# Reading a nanobody interface, one mutation at a time

The starting design is a nanobody that sits against a strand and a neighboring helix of an Immunity protein 35 domain-containing protein from Flavobacterium columnare.

Target sequence: MLTDQEMLKVAERYLEKRKGTKTIDVIIEGIYKKPYGNIYSYQSKDYIDTGNFNKSLVGNAPFLVEKETGRVVQFSTSTILEEEIKAYENGTIGKSLDLYWYPDEDRFDYK

Starting nanobody: QVQLVESGGSLVQPGGSLRLSCAASGRTENLFAMGWFRQAPGKEREFVAAIHFIEDSTNYADSAKGRFTLSRDNTKNTVYLQMNSLKPDDTAVYYCAAYVFTFGPWNYGSERYWGQGTQVTVSS

Here is the predicted structure of the unmutated complex.
Amino acid sequence: MLTDQEMLKVAERYLEKRKGTKTIDVIIEGIYKKPYGNIYSYQSKDYIDTGNFNKSLVGNAPFLVEKETGRVVQFSTSTILEEEIKAYENGTIGKSLDLYWYPDEDRFDYK
Amino acid sequence: QVQLVESGGSLVQPGGSLRLSCAASGRTENLFAMGWFRQAPGKEREFVAAIHFIEDSTNYADSAKGRFTLSRDNTKNTVYLQMNSLKPDDTAVYYCAAYVFTFGPWNYGSERYWGQGTQVTVSS
């Protein structure tokens, strides 16, 4: 079982992995705790620096870090967050090629 | 829902120092950042510095780098702006800002709250 700090480090690694060579800096703006792990929301640093909502990111849906394994689950922007959470909890979350990220292997997968 | 109380604004000579403080109260459980903006007469409000609580990092405007230091008292939801080597161009009303995140069934996102401002005047 990962601690909150261990899950946060996985979240930070995931964001850096997704960033790749891009220059847009992000920060974590919120943590929604669940019994099975923590859901992280993130936003551009420029939004904080300017306060202008027009500088906020688009397509930056939250992601879950699972407490038991540290596996990352990327929620979709195709519906509201509450429906994505329900789908995850019910085992009906929609598949995509990068739905999961396995931090120990640094590997994306759909299952 | 978040109240911000600034203090420490004063008249000071060029080259002097001031320490501003801002205490957040109310619904602060999802407070993830605090910072300072300033507004001189006839100018737009501009960013000075912010501290981000989750990653524990700070960011400064170019005009503040090397002269100003932002710090936090974790036990009191309070941030401090230490301003050194003050110049007449630093004369402004300094506003505290706080950022609160909300998860909800229909919406998630952040809100920014402002203090009433504290006047800093740098003059002979």

Numbering runs sequentially along each chain, without an antibody scheme. Every structure and binding verdict here comes from computation rather than experiment.

The binder's CDR2 and CDR3 loops lie along the target strand from I27 to Y32, with CDR3 also reaching P62 and L81. Around the target's helical I48, D49 and T50 gather side chains from all three CDRs and the framework. Each step makes one mutation in the incumbent, the best design so far.

## Step 1: Y to H at position 108

Can a smaller ring serve in CDR3?

Prediction: Binding is weaker. Binder Y108 rests on the target's P62 and L81, whereas histidine only grazes P62. It is probably too small and polar to cover this nonpolar patch.

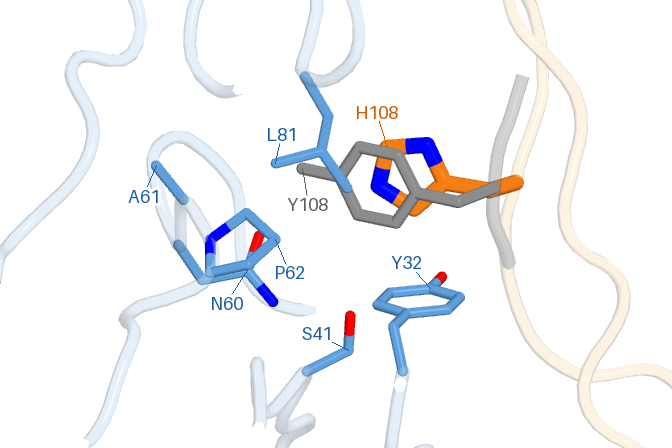
Y to H at position 108 near target P62 and L81, with the old side chain gray, the new one orange and target residues blue. Each close-up shows one of several predicted models, with close polar atoms joined by dashes; the text goes by what most predictions agree on, which may be fewer bonds.

## Step 2: F to H at position 103

How does histidine fare elsewhere in CDR3?

Prediction: The variant scores far below the incumbent, with no reliable pose. Binder F103 lies against target G30, I31, Y32 and L81, a site that seems to need a larger, greasier ring.

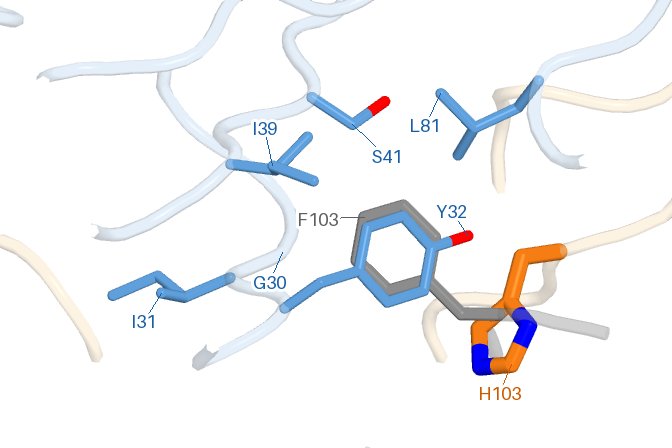
F to H at position 103, beside target G30, I31, Y32 and L81.

## Step 3: F to P at position 101

What does proline do to this loop?

Prediction: Affinity is predicted to be much lower, and placement becomes uncertain. Binder F101 covers target E29, G30 and S41. Proline removes that flat cover and may also distort CDR3.

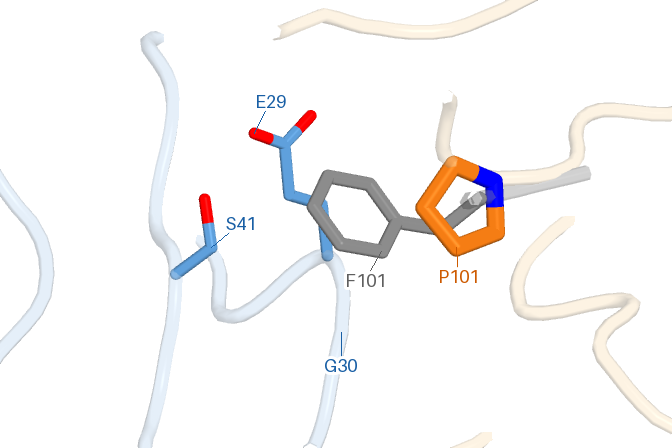
F to P at position 101, laid onto the earlier design's pose, with target E29, G30 and S41.

## Step 4: H to R at position 52

Does a long, charged side chain suit CDR2?

Prediction: Binding is far weaker, and no dependable pose emerges. Binder H52 fits against target I27 and I48, where arginine's length and charge may be hard to accommodate.

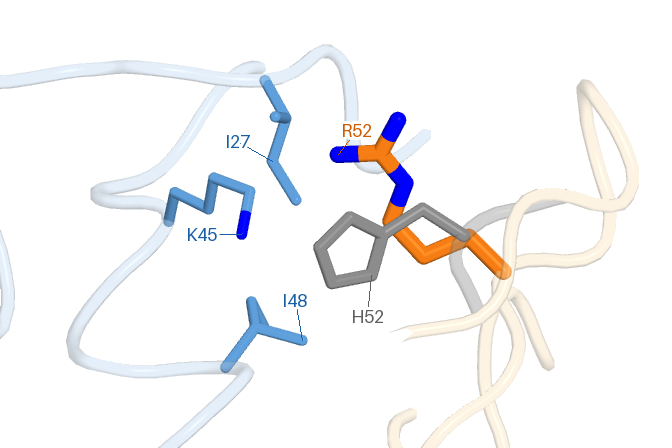
H to R at position 52, near target I27, K45 and I48.

## Step 5: E to Q at position 55

What happens when a CDR2 acid becomes an amide?

Prediction: The variant is predicted to bind better and becomes the incumbent. Glutamine gives up contact with target I27, keeps the packing and backbone hydrogen bond at I28, and adds a hydrogen bond to E12. Replacing a like charge with a donor plausibly suits that acid. Binder S110 also gains a hydrogen bond to target E29.

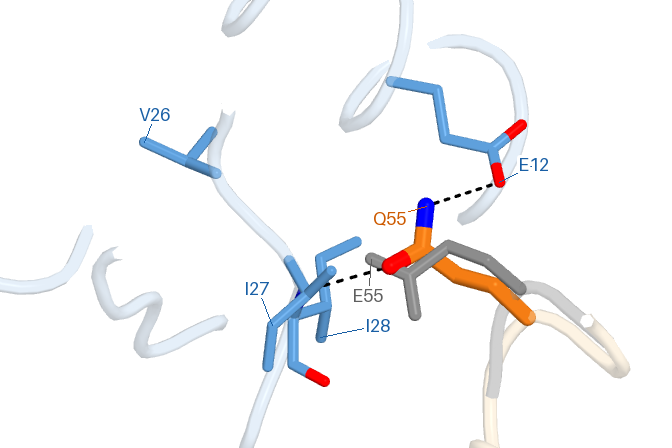
E to Q at position 55, with target E12, I27 and I28.

## Step 6: N to I at position 59

Can this CDR2 position turn hydrophobic?

Prediction: Predicted affinity is far lower, without a credible pose. Binder N59 touches target K45 and hydrogen-bonds to D49. Isoleucine offers those charged neighbors no polar partner, a likely cause.

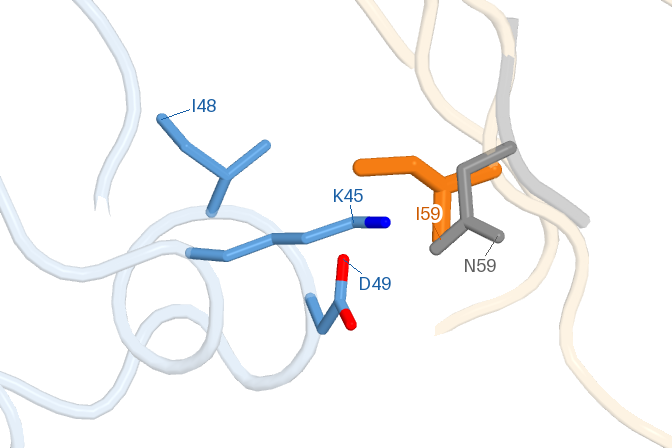
N to I at position 59, beside target K45 and D49.

## Step 7: Y to W at position 99

Is there room for a larger ring in CDR3?

Prediction: The design scores far below the incumbent. Binder Y99 packs against target I48 and hydrogen-bonds to its backbone. Tryptophan keeps only the packing, and its rigid bulk may fit poorly.

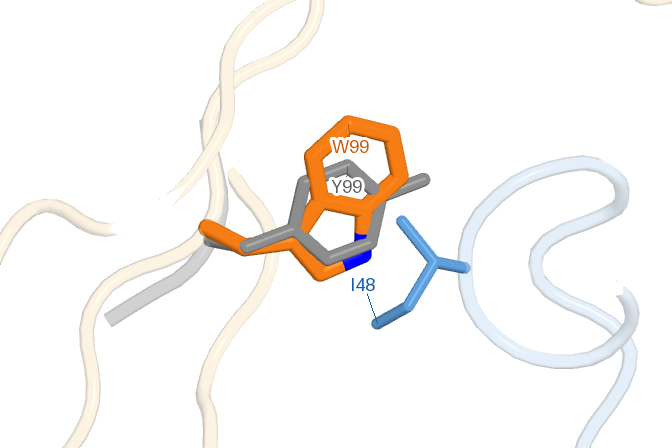
Y to W at position 99, next to target I48.

## Step 8: I to M at position 54

How does an unbranched chain do in CDR2?

Prediction: Binding is much weaker, with the pose unresolved. Binder I54 nestles against target I28, E29 and I31. Methionine is also hydrophobic, so shape probably matters here.

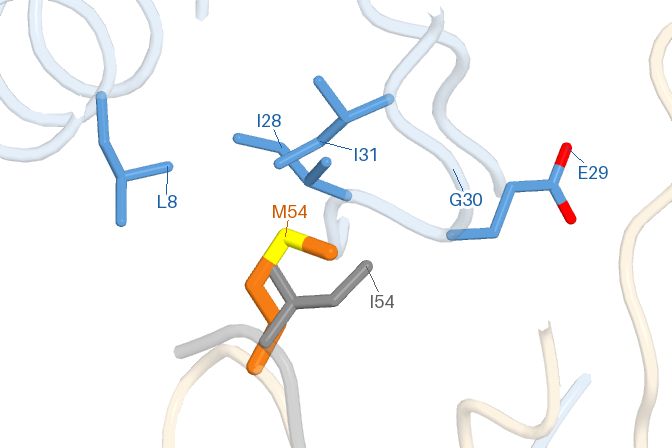
I to M at position 54, among target L8, I28, E29 and I31.

## Step 9: Y to F at position 99

What if the tyrosine loses its hydroxyl?

Prediction: This variant is predicted to bind worse. Phenylalanine still meets target I48 but cannot bond to its backbone. A ring here seems less useful without that polar anchor.

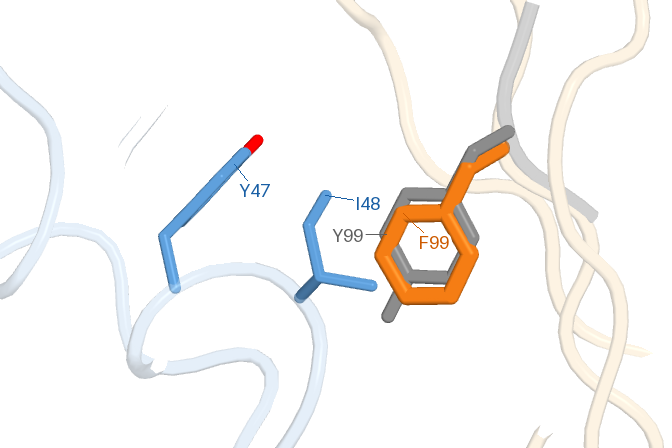
Y to F at position 99, with target Y47 and I48.

## Step 10: Q to S at position 55

Will a shorter polar residue do?

Prediction: Affinity is predicted to be far lower, and no convincing pose remains. Binder Q55 links target E12 to the I28 backbone, a span probably beyond serine's reach.

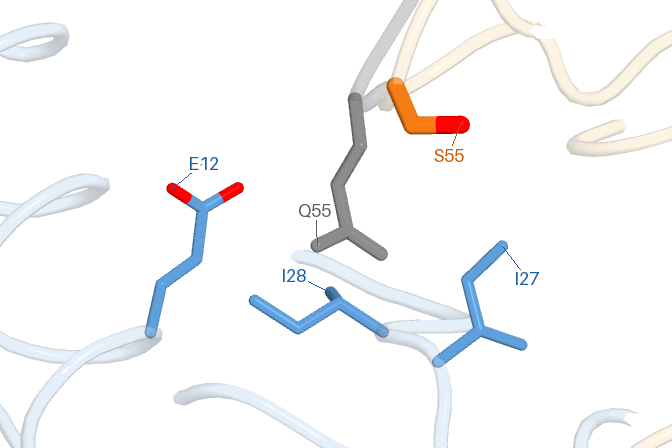
Q to S at position 55, near target E12 and I28.

## Step 11: I to L at position 54

Are the two isomers interchangeable?

Prediction: The leucine variant scores far below the incumbent and cannot be placed with confidence. Its branch sits farther from the backbone, which may spoil the fit against target I28, E29 and I31.

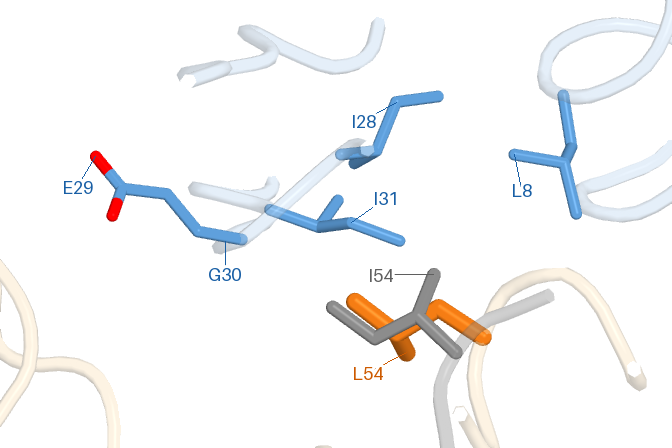
I to L at position 54, facing target I28, E29 and I31.

## Step 12: F to Y at position 32

What does a hydroxyl bring to CDR1?

Prediction: Predicted binding is weaker. The ring keeps target E29 and I48 and adds I27, while binder F37 picks up target G51 and binder Y99 picks up target Y47. These added contacts leave the loss unexplained.

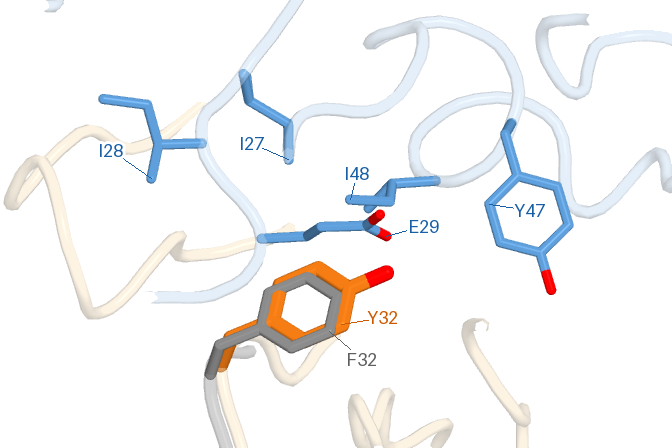
F to Y at position 32, with target I27, E29 and I48.

## Step 13: I to V at position 54

Can a shorter residue with the same branching stand in?

Prediction: Valine is predicted to bind far worse, with no trustworthy pose. Together with methionine and leucine, it suggests that the site by target I28 and I31 needs both isoleucine's length and its branching.

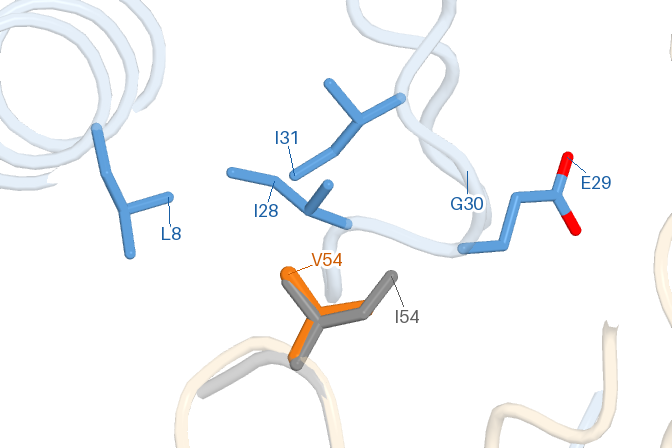
I to V at position 54, beside target I28, E29 and I31.

## Step 14: Y to W at position 108

How does a wider ring sit on target P62 and L81?

Prediction: Affinity is about the same, so the incumbent stays. Tryptophan holds both contacts and adds target A61. Tyrosine apparently covers the useful surface already.

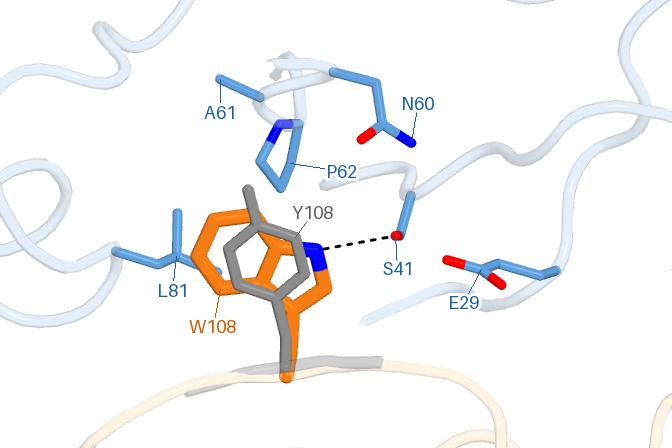
Y to W at position 108, with target A61, P62 and L81.

## Step 15: F to Y at position 103

Does this ring take a hydroxyl?

Prediction: The variant scores below the incumbent. Tyrosine retains target Y32 and L81 but loses G30, I31 and S41, perhaps because accommodating the hydroxyl shifts the ring off the strands.

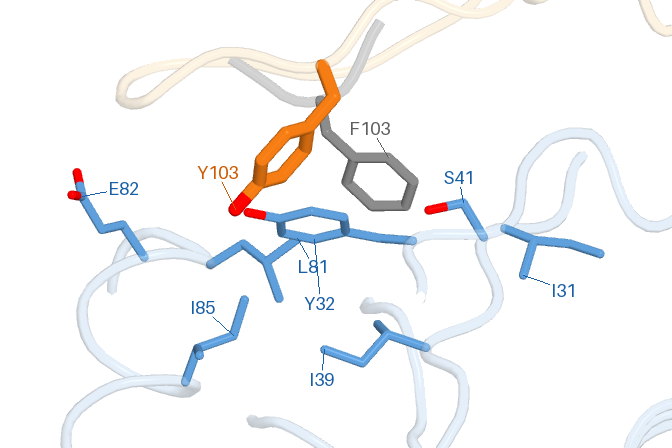
F to Y at position 103, near target I31, Y32, S41 and L81.

## Step 16: F to W at position 103

What about an indole in the same place?

Prediction: Predicted binding is stronger, making this the incumbent. Tryptophan keeps phenylalanine's contacts, extends to target I39 and P62, and hydrogen-bonds to the I31 backbone. Broader packing and a well-placed donor apparently outweigh the lost bond between binder S110 and target E29.

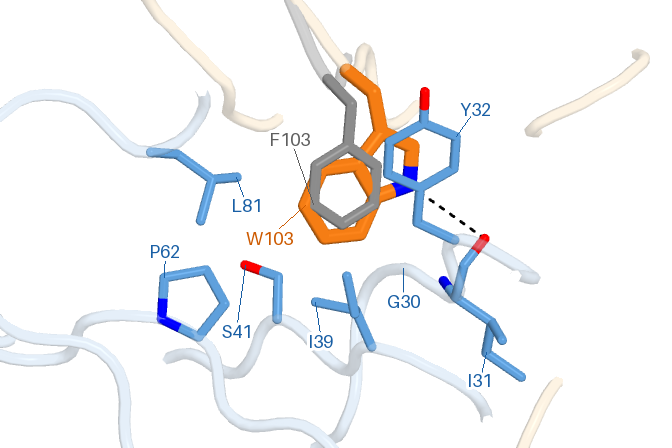
F to W at position 103, among target I31, Y32, I39, P62 and L81.

## Step 17: Y to M at position 99

How does a flexible chain compare with the ring?

Prediction: Methionine scores above the incumbent and replaces it. It packs against target I48 without tyrosine's hydrogen bond, while binder R112 gains bonds to the Y47 and I48 backbone and binder I54 touches target L8. Unlike phenylalanine or tryptophan, a slim chain may make room for arginine, although those rings were tried before W103 was present.

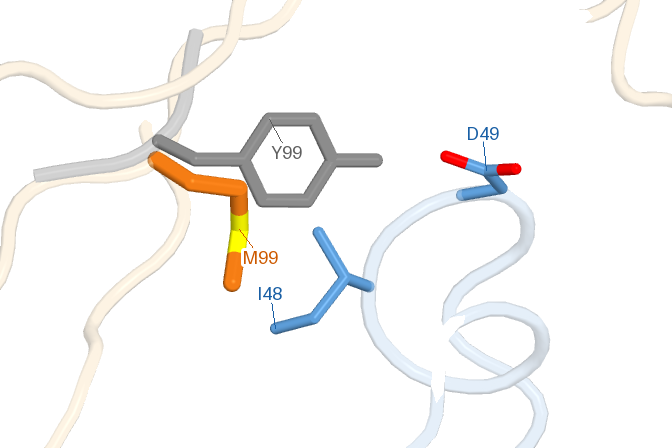
Y to M at position 99, beside target I48 and D49.

## The resulting design

The best design carries E to Q at position 55, F to W at position 103 and Y to M at position 99. It is predicted to bind far better than the start, with moderate confidence in the modelled interface.

Final nanobody: QVQLVESGGSLVQPGGSLRLSCAASGRTENLFAMGWFRQAPGKEREFVAAIHFIQDSTNYADSAKGRFTLSRDNTKNTVYLQMNSLKPDDTAVYYCAAMVFTWGPWNYGSERYWGQGTQVTVSS

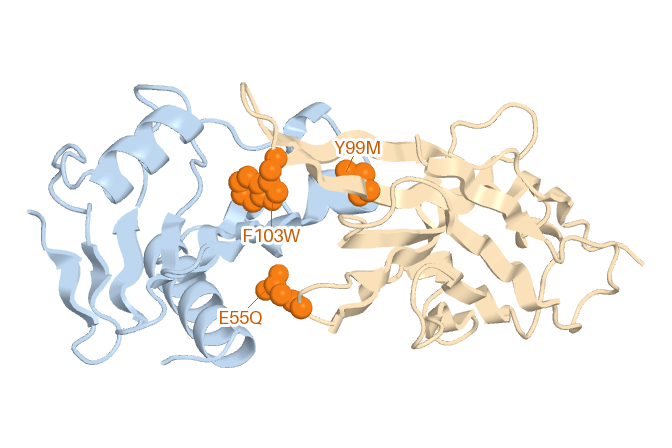
The whole final complex, with the target pale blue, the binder pale orange and side chains that differ from the start as orange spheres.

## What this target wants

Along the target's strands, the predictions favor closely fitted hydrophobic side chains: binder I54 against I28 and I31, F101 over G30, and W103 packed broadly while bonding to the I31 backbone. Binder position 55 does best with a neutral amide that reaches both target E12 and the I28 backbone. Target P62 and L81 suit tyrosine or tryptophan at binder position 108.

Around target I48, the predictions favor binder F32 and flexible M99, with R112 bonding to the helix backbone. Binder H52 and N59 supply polar partners for target D49.

They argue against histidine at binder positions 103 and 108, added hydroxyls at 32 and 103, and phenylalanine or tryptophan at 99. Also disfavored are proline at 101, arginine at 52, serine at 55, isoleucine at 59, and even close relatives of isoleucine at 54.